# Mutating a nanobody against a MIP18 family-like domain

The target is a MIP18 family-like domain-containing protein.

Target sequence: MITTEEIKNKLKEVVDPELGVNIVDLGLVYEIREDKGNINILMTLTTPGCPMAAGFTQEVERKIRQIKGVKKVRVDLTFDPPWTPDKMSKEARKKLGWRT

Starting nanobody, numbered sequentially along the chain: QVQLQESGGGLVQAGDSLRLSCTTSGSTSGLNWLGWFRQAPGEEREFGASIILGYILIYADSVKGRFTISRDNAKNTVYLQMNSLKAEDTAVYYCAARRLGADVDDDGPYYWGQGTQVTVSS

Backbone model:
């Protein structure tokens, strides 16, 4: 049985190369569904029309497939609601703001 | 070799607005983080606002809703629009810039301007 926490931890390995912050801490993951090894990720991007969109979804799919017991992976993009910086974790906002 | 020049500081009354400007020059390629810090007398320099990649805006809680950061790429200028100014906003305001790396541990150094004084009288 694959837990939501296992999936989330794996998603933290996917880093936005322009920001150096993982997609979970950026607040890009809207929903995680698991059913008998079938995984559905609903996510967004920091800006619509990002040329790296296909690369992100492929990397997410690739990482999730590394979890033992995964059968199918579907990654869906949405921009409703649109992403805002307020969706970032406190740690991500601190990292991107000021860090000593 | 990045130079940052602030302007627009001054003495204003509480409730007033003020717009700071910061012009970047020199080796500016790759600067993807630009922002404003401030330092009140006897205090440590504190983060105010930043603009990242030209569209990600981050504000300290103390200024959120009152301050707006923006950038004019054609003029190599970053602005800080400060509205509803309070006495506690009195500080030297520093423009800052850096290059964020793709690796979380590999960010470039901060480049700093000389600062501009903002004084808000009650």
């Amino acid at each position: 049985m694959i837990t939501t926490e296992e999936i989330k931890n794996k998603l933290k390995e996917v880093v936005d190369p322009e920001l150096g912050v993982n997609i979970v801490d950026l607040g890009l993951v809207y929903e995680i569904r698991e059913d008998k090894g079938n995984i559905n990720i609903l996510m967004t991007l920091t800006t619509p029309g990002c040329p790296m969109a296909a690369g992100f979804t492929q990397e997410v799919e690739r990482k999730i497939r590394q979890i033992k017991g995964v059968k199918k992976v579907r990654v869906d993009l949405t921009f409703d609601p649109p992403w805002t910086p307020d969706k970032m974790s406190k740690e991500a906002r601190k990292k991107l703001g000021w860090r000593t | 070799q990045v130079q940052l020049q602030e302007s627009g500081g001054g003495l204003v009354q509480a409730g007033d607005s003020l717009r700071l400007s910061c012009t970047t020059s020199g080796s500016t390629s790759g600067l993807n983080w630009l922002g404003w810090f401030r330092q009140a007398p006897g205090e440590e320099r504190e983060f105010g606002a930043s603009i990242i990649l030209g569209y990600i805006l981050i504000y300290a809680d103390s200024v959120k809703g009152r301050f707006t950061i923006s950038r004019d790429n054609a003029k190599n200028t970053v602005y800080l629009q400060m509205n509803s100014l309070k006495a506690e906003d009195t500080a030297v305001y520093y423009c800052a810039a850096r290059r964020l790396g793709a690796d979380v541990d590999d960010d470039g150094p901060y480049y700093w301007g000389q600062g501009t004084q903002v004084t808000v009288s009650s």

All structures and binding outcomes here come from computer modelling, and none was measured.

## CDR2 and the target's L19 and L96

Q: What do I56D in CDR2 and V104I in CDR3 do to the starting nanobody?

A: The variant is expected to be a much weaker binder, so the starting design remains the parent, the best design so far. There, I56 rests against the target's L19, W83 and P85, and V104 against its K95. The variant has no reliable pose. Placing a charge on that nonpolar patch is a plausible cause, though V104I may contribute.

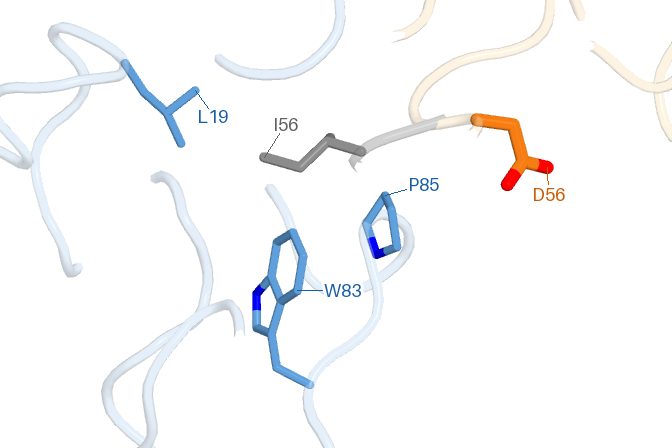
I56D overlaid on the parent's pose near target L19, W83 and P85, with the old side chain gray, the new one orange and target residues blue. Here and below, any dashes link polar atoms that lie close in one sampled model; the text goes by what most predictions agree on, which may be fewer bonds.

Q: How does I58L in CDR2 fare?

A: It is expected to make a stronger binder and is carried forward. Isoleucine touches the target's M88 and L96, while leucine touches P85 and L96. The two are equally large and similarly hydrophobic, so leucine's branch, farther from the backbone, probably fits this surface better.

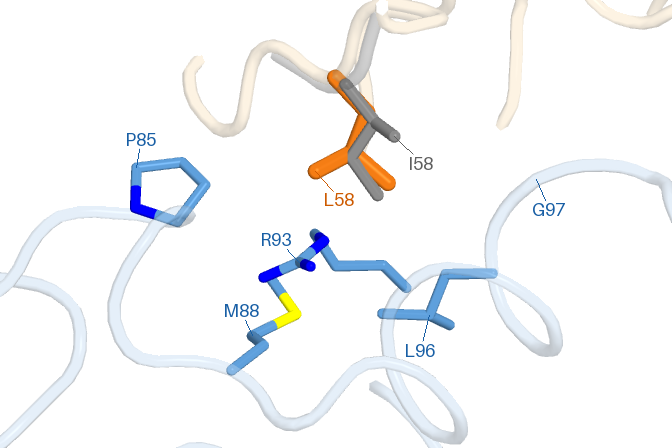
I58L with target P85, M88, R93, L96 and G97.

Q: What follows from pairing I52F with L58M in CDR2?

A: A much weaker binder is expected, and the parent stays. Both original side chains lean on the target's L96, with L58 also reaching P85. The variant cannot be placed confidently. A bulky ring or a longer, flexible methionine could upset this shared packing, but the step does not separate them.

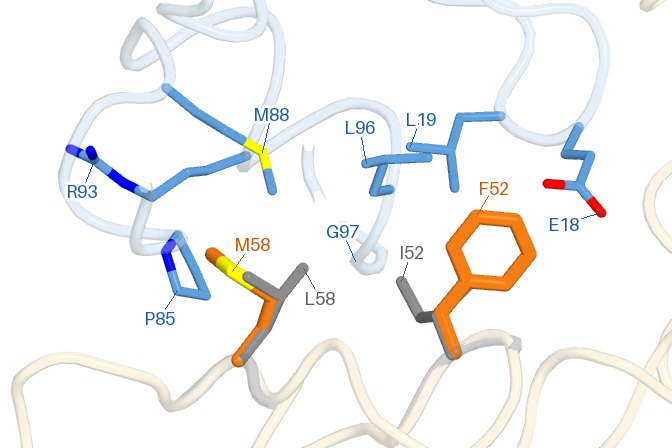
I52F and L58M overlaid on the parent's pose, with target residues including L19, P85 and L96.

Q: How does I56G in CDR2 combine with G101H in CDR3?

A: This pair is expected to be a much weaker binder and is dropped. In the parent, I56 covers the target's L19 and W83, and G101 grazes its loop from P17 to G20. No dependable pose emerges. Glycine removes a hydrophobic side chain, while histidine adds bulk near the loop, and either could be costly.

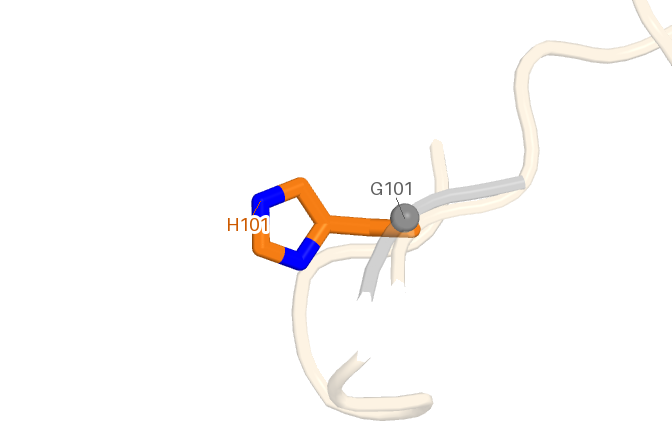
G101H overlaid on the parent's pose, with no target residue close enough to draw.

## Along the CDR2 hairpin

Q: What does Y59F in CDR2 change?

A: Predicted binding is about the same, and the parent is kept. Neither ring makes a steady contact with the target, which suggests that the tyrosine hydroxyl adds little here.

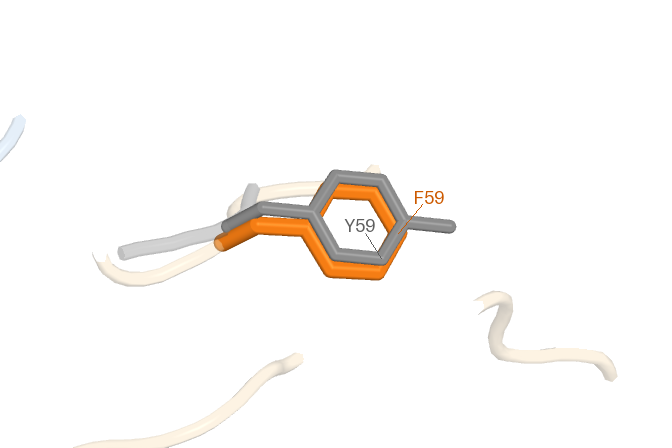
Y59F, with no target residue close enough to draw.

Q: What happens with Y55L in CDR2 and Y110N in CDR3?

A: The result is expected to be a weaker binder and is set aside. Y55 lies against the target's T46 and T47 and hydrogen-bonds to T46, whereas leucine keeps only the T47 contact. Y110 rests on the target's W98, which asparagine does not steadily reach.

Elsewhere, binder I56 shifts from L19 to T46, and binder N32 gains a hydrogen bond to the target's E18 backbone. These gains apparently fail to cover the loss of both rings.

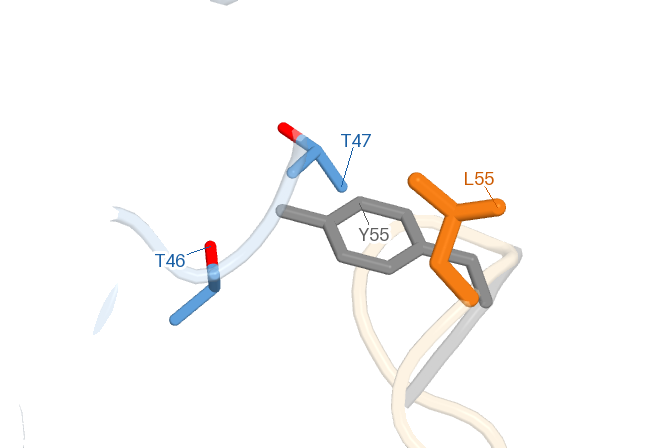
Y55L with target T46 and T47.

Q: And L58Y in CDR2?

A: It is expected to give a much weaker binder, so leucine stays. L58 sits against the target's P85 and L96, and the tyrosine variant has no trustworthy pose. With only one mutation, the loss belongs to this position, probably because the large ring does not fit the space leucine fills.

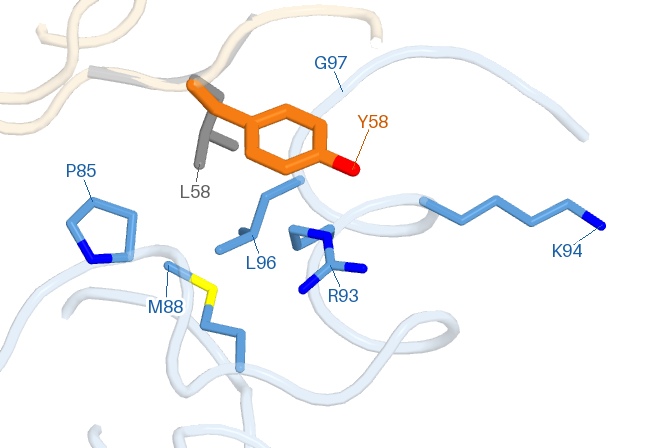
L58Y overlaid on the parent's pose, with target residues including P85, M88 and L96.

## CDR3 beside the target's P17 loop

Q: What is the effect of G101S in CDR3?

A: The variant is expected to be a comparable binder, and the parent stands. Glycine brushes the target's P17, E18, L19 and G20, while serine brushes P17, L19, G20 and K95. A small, uncharged side chain seems tolerated without adding a firm interaction.

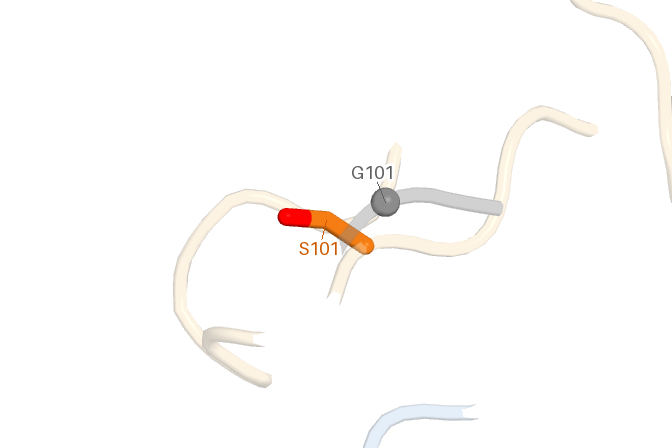
G101S, with no target residue close enough to draw.

Q: What about A102S, next door in CDR3?

A: Expected binding is essentially unchanged, and alanine is retained. A102 touches the target's P17 and shares a backbone hydrogen bond with it. Serine keeps the packing without the bond, so that bond may matter little by itself.

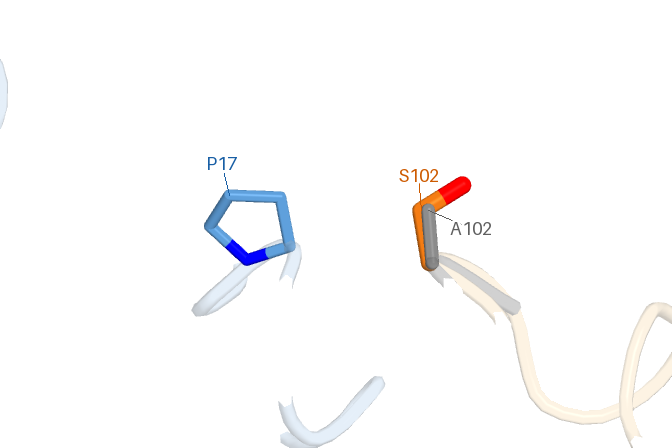
A102S with target P17.

## CDR2 from the target's L19 to T47

Q: How do L53I and I56V in CDR2 work together?

A: They are expected to produce a much weaker binder and are not kept. L53 lies on the target's E18 and L19, and I56 on L19 and W83. The variant's pose is uncertain. Both mutations preserve hydrophobicity, but one moves a branch and the other removes a carbon, suggesting that exact shape matters around L19.

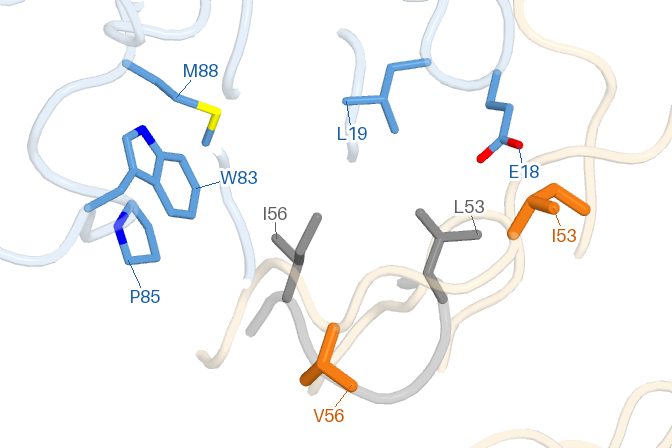
L53I and I56V with target E18, L19, W83, P85 and M88.

Q: What comes of Y55K in CDR2 with Y110I in CDR3?

A: A much weaker binder is expected, leaving the parent in place. The mutations remove the ring that meets the target's T46 and T47 and the ring that meets its W98. No confident pose results. Neither lysine nor isoleucine offers a flat aromatic face, although their separate effects are unknown.

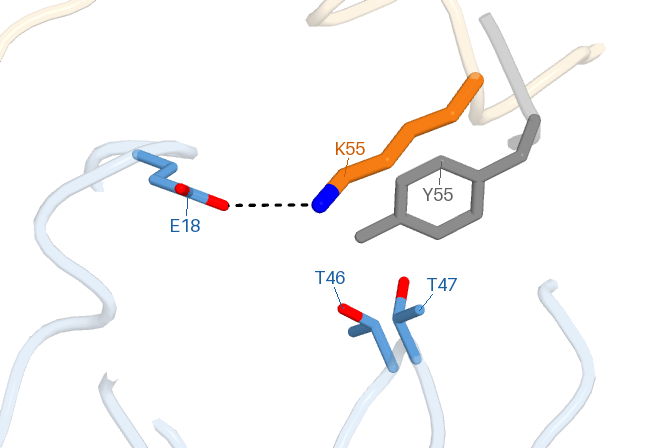
Y55K with target E18, T46 and T47.

Q: How does I52F fare alongside Y55H in CDR2?

A: This variant is expected to be a much weaker binder and is discarded. The parent's I52 contacts the target's L96, and its Y55 hydrogen-bonds to T46 and lies along both threonines. The variant has no reliable placement. Phenylalanine may crowd L96, or histidine may be too short to replace tyrosine. I52F also appears in an earlier large loss, but again with a partner.

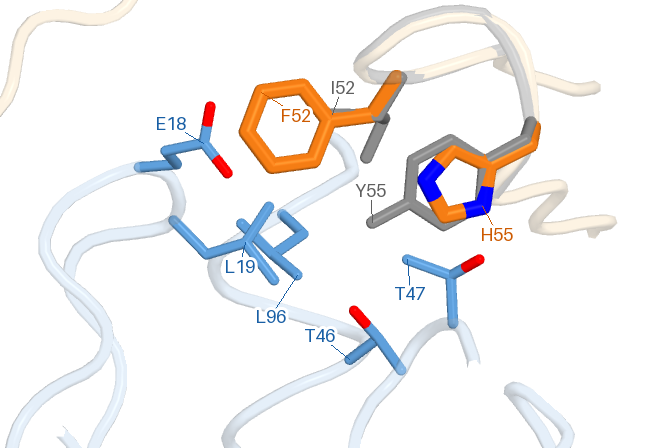
I52F and Y55H overlaid on the parent's pose, with target E18, L19, T46, T47 and L96.

## Around the target's E18

Q: What does L100N in CDR3 do?

A: It is expected to make a weaker binder, so L100 remains. Leucine lightly touches the target's E18 and L96, and asparagine only E18. Binder A102 also loses its packing on target P17, and framework F47 loses target G97. Despite its faint contacts, the leucine may help seat the surrounding interface.

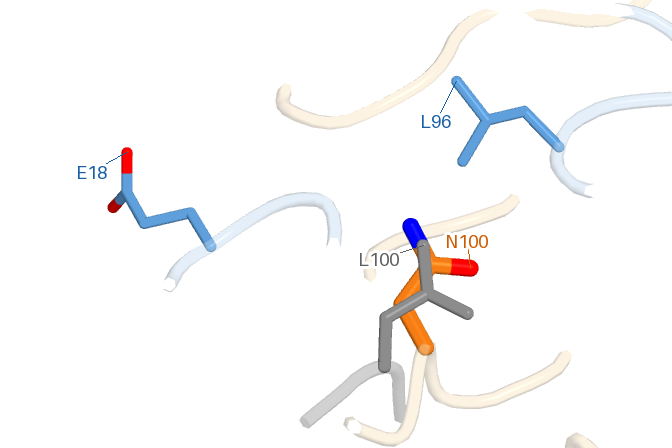
L100N with target E18 and L96.

Q: How does Y55R in CDR2 compare with the parent?

A: The arginine variant is expected to be a weaker binder and is not adopted. It forms a salt bridge with the target's E18 and hydrogen-bonds to T46 and T47, but lacks tyrosine's packing on those threonines. The added polar bonds, which must compete with water, apparently do not repay that loss.

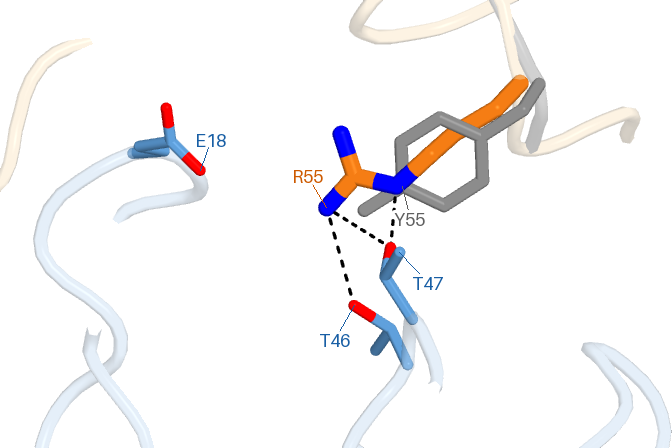
Y55R with target E18, T46 and T47.

Q: What results from G54D in CDR2 and D106P in CDR3?

A: The variant is expected to be a much stronger binder and becomes the parent. Neither position steadily contacts the target, before or after. Elsewhere, binder N32 gains a hydrogen bond to the target's E18 backbone, binder Y59 bonds through its backbone to W98, and binder L100 settles onto L19. The salt bridge from framework K64 to target D86 disappears.

Replacing glycine and introducing proline both restrict backbone motion, so the loops may be held in a more suitable shape. This is an inference, and neither mutation can be credited alone.

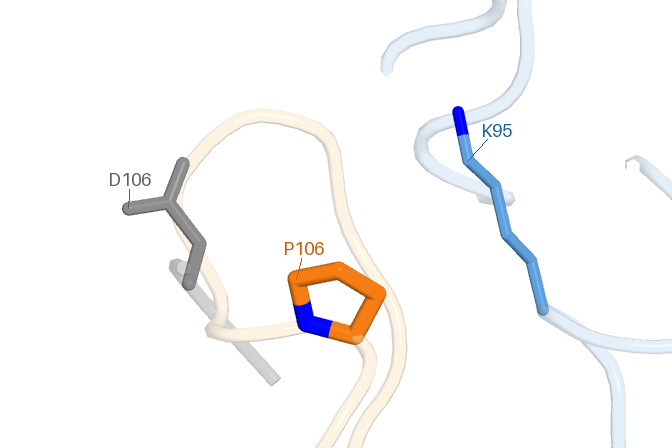
D106P near target K95, with the old binder overlaid on the new pose.

## The target's threonines and neighbouring backbone

Q: What do Y55N and L58V in CDR2 do to this parent?

A: Together they are expected to give a weaker binder and are dropped. Asparagine hydrogen-bonds to the target's T47, but tyrosine's packing and its T46 bond are gone. Valine keeps the contacts leucine now makes with target P85 and W98.

Binder N32 and Y59 lose their new hydrogen bonds, and I52 leaves target L96, although Y110 gains a bond to the target's G97 backbone. The two shorter side chains may let CDR2 sit less snugly.

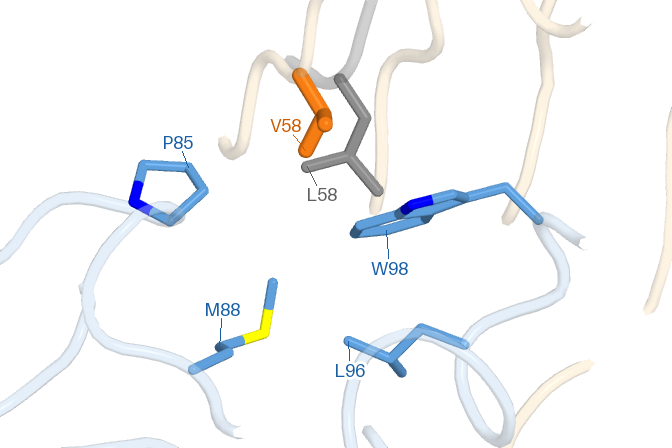
L58V with target P85, M88, L96 and W98.

Q: What happens with G101E in CDR3?

A: A much weaker binder is expected, so glycine stays. In this parent, G101 shares a backbone hydrogen bond with the target's E18, whereas glutamate only skims P17 and G20. Binder N32 loses its E18 bond and L100 leaves target L19 and L96, though the K64 salt bridge returns. Since serine was tolerated in the previous parent, the likely trouble is glutamate's size or its charge near the target's acidic D16 and E18.

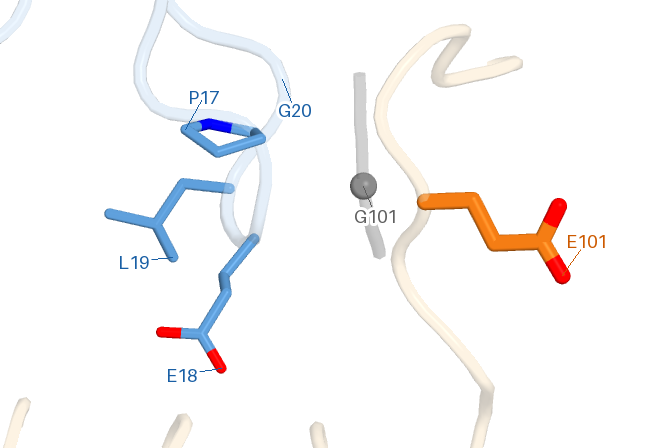
G101E with target P17, E18, L19 and G20.

Q: What does Y55L in CDR2 do on its own?

A: It is expected to be a much weaker binder, and the parent is retained. Leucine touches the target's T47 but loses both the packing and the hydrogen bond at T46. Binder Y59 also loses its bond to target W98, while I56 and L58 gain contacts with target P85 and M88, respectively. Hydrophobic bulk alone appears insufficient at position 55.

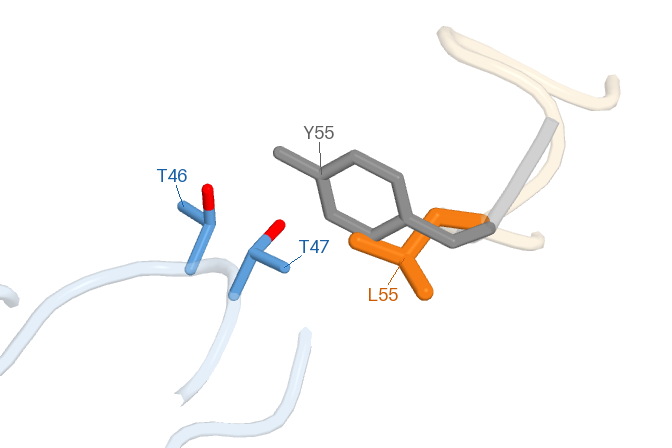
Y55L with target T46 and T47.

## The interface as a whole

The best design carries G54D, I58L and D106P. It is expected to be a much stronger binder than the starting nanobody, and its modelled interface is moderately confident.

Final sequence: QVQLQESGGGLVQAGDSLRLSCTTSGSTSGLNWLGWFRQAPGEEREFGASIILDYILLYADSVKGRFTISRDNAKNTVYLQMNSLKAEDTAVYYCAARRLGADVDPDGPYYWGQGTQVTVSS

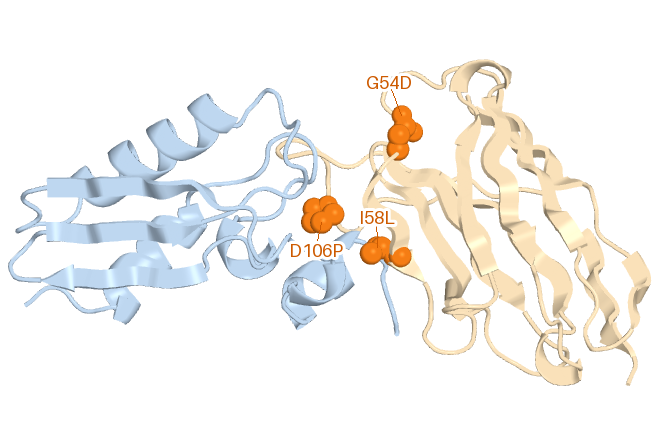
The final complex, with the target pale blue, the binder pale orange and the side chains that differ from the start as orange spheres.

The predictions favor closely fitted aliphatic side chains in CDR2: I52 on the target's L96, L53 on E18 and L19, I56 on L19 and W83, and L58 on P85 and W98. The evidence is clearest for leucine at 58, since the other three change only in pairs. Binder position 55 does best with tyrosine, which combines packing on the target's threonines with a hydrogen bond to T46.

In CDR3, they favor leucine at 100 and small, uncharged residues at 101 and 102, beside the target's P17 and E18. Binder N32, W33 and Y59 add hydrogen bonds involving backbone atoms, and D54 with P106 is favored as a pair without steady contact from either.

The modelling argues against tyrosine at binder position 58, asparagine at 100, glutamate at 101, and trading Y55 for a side chain that offers only packing or only polar bonds.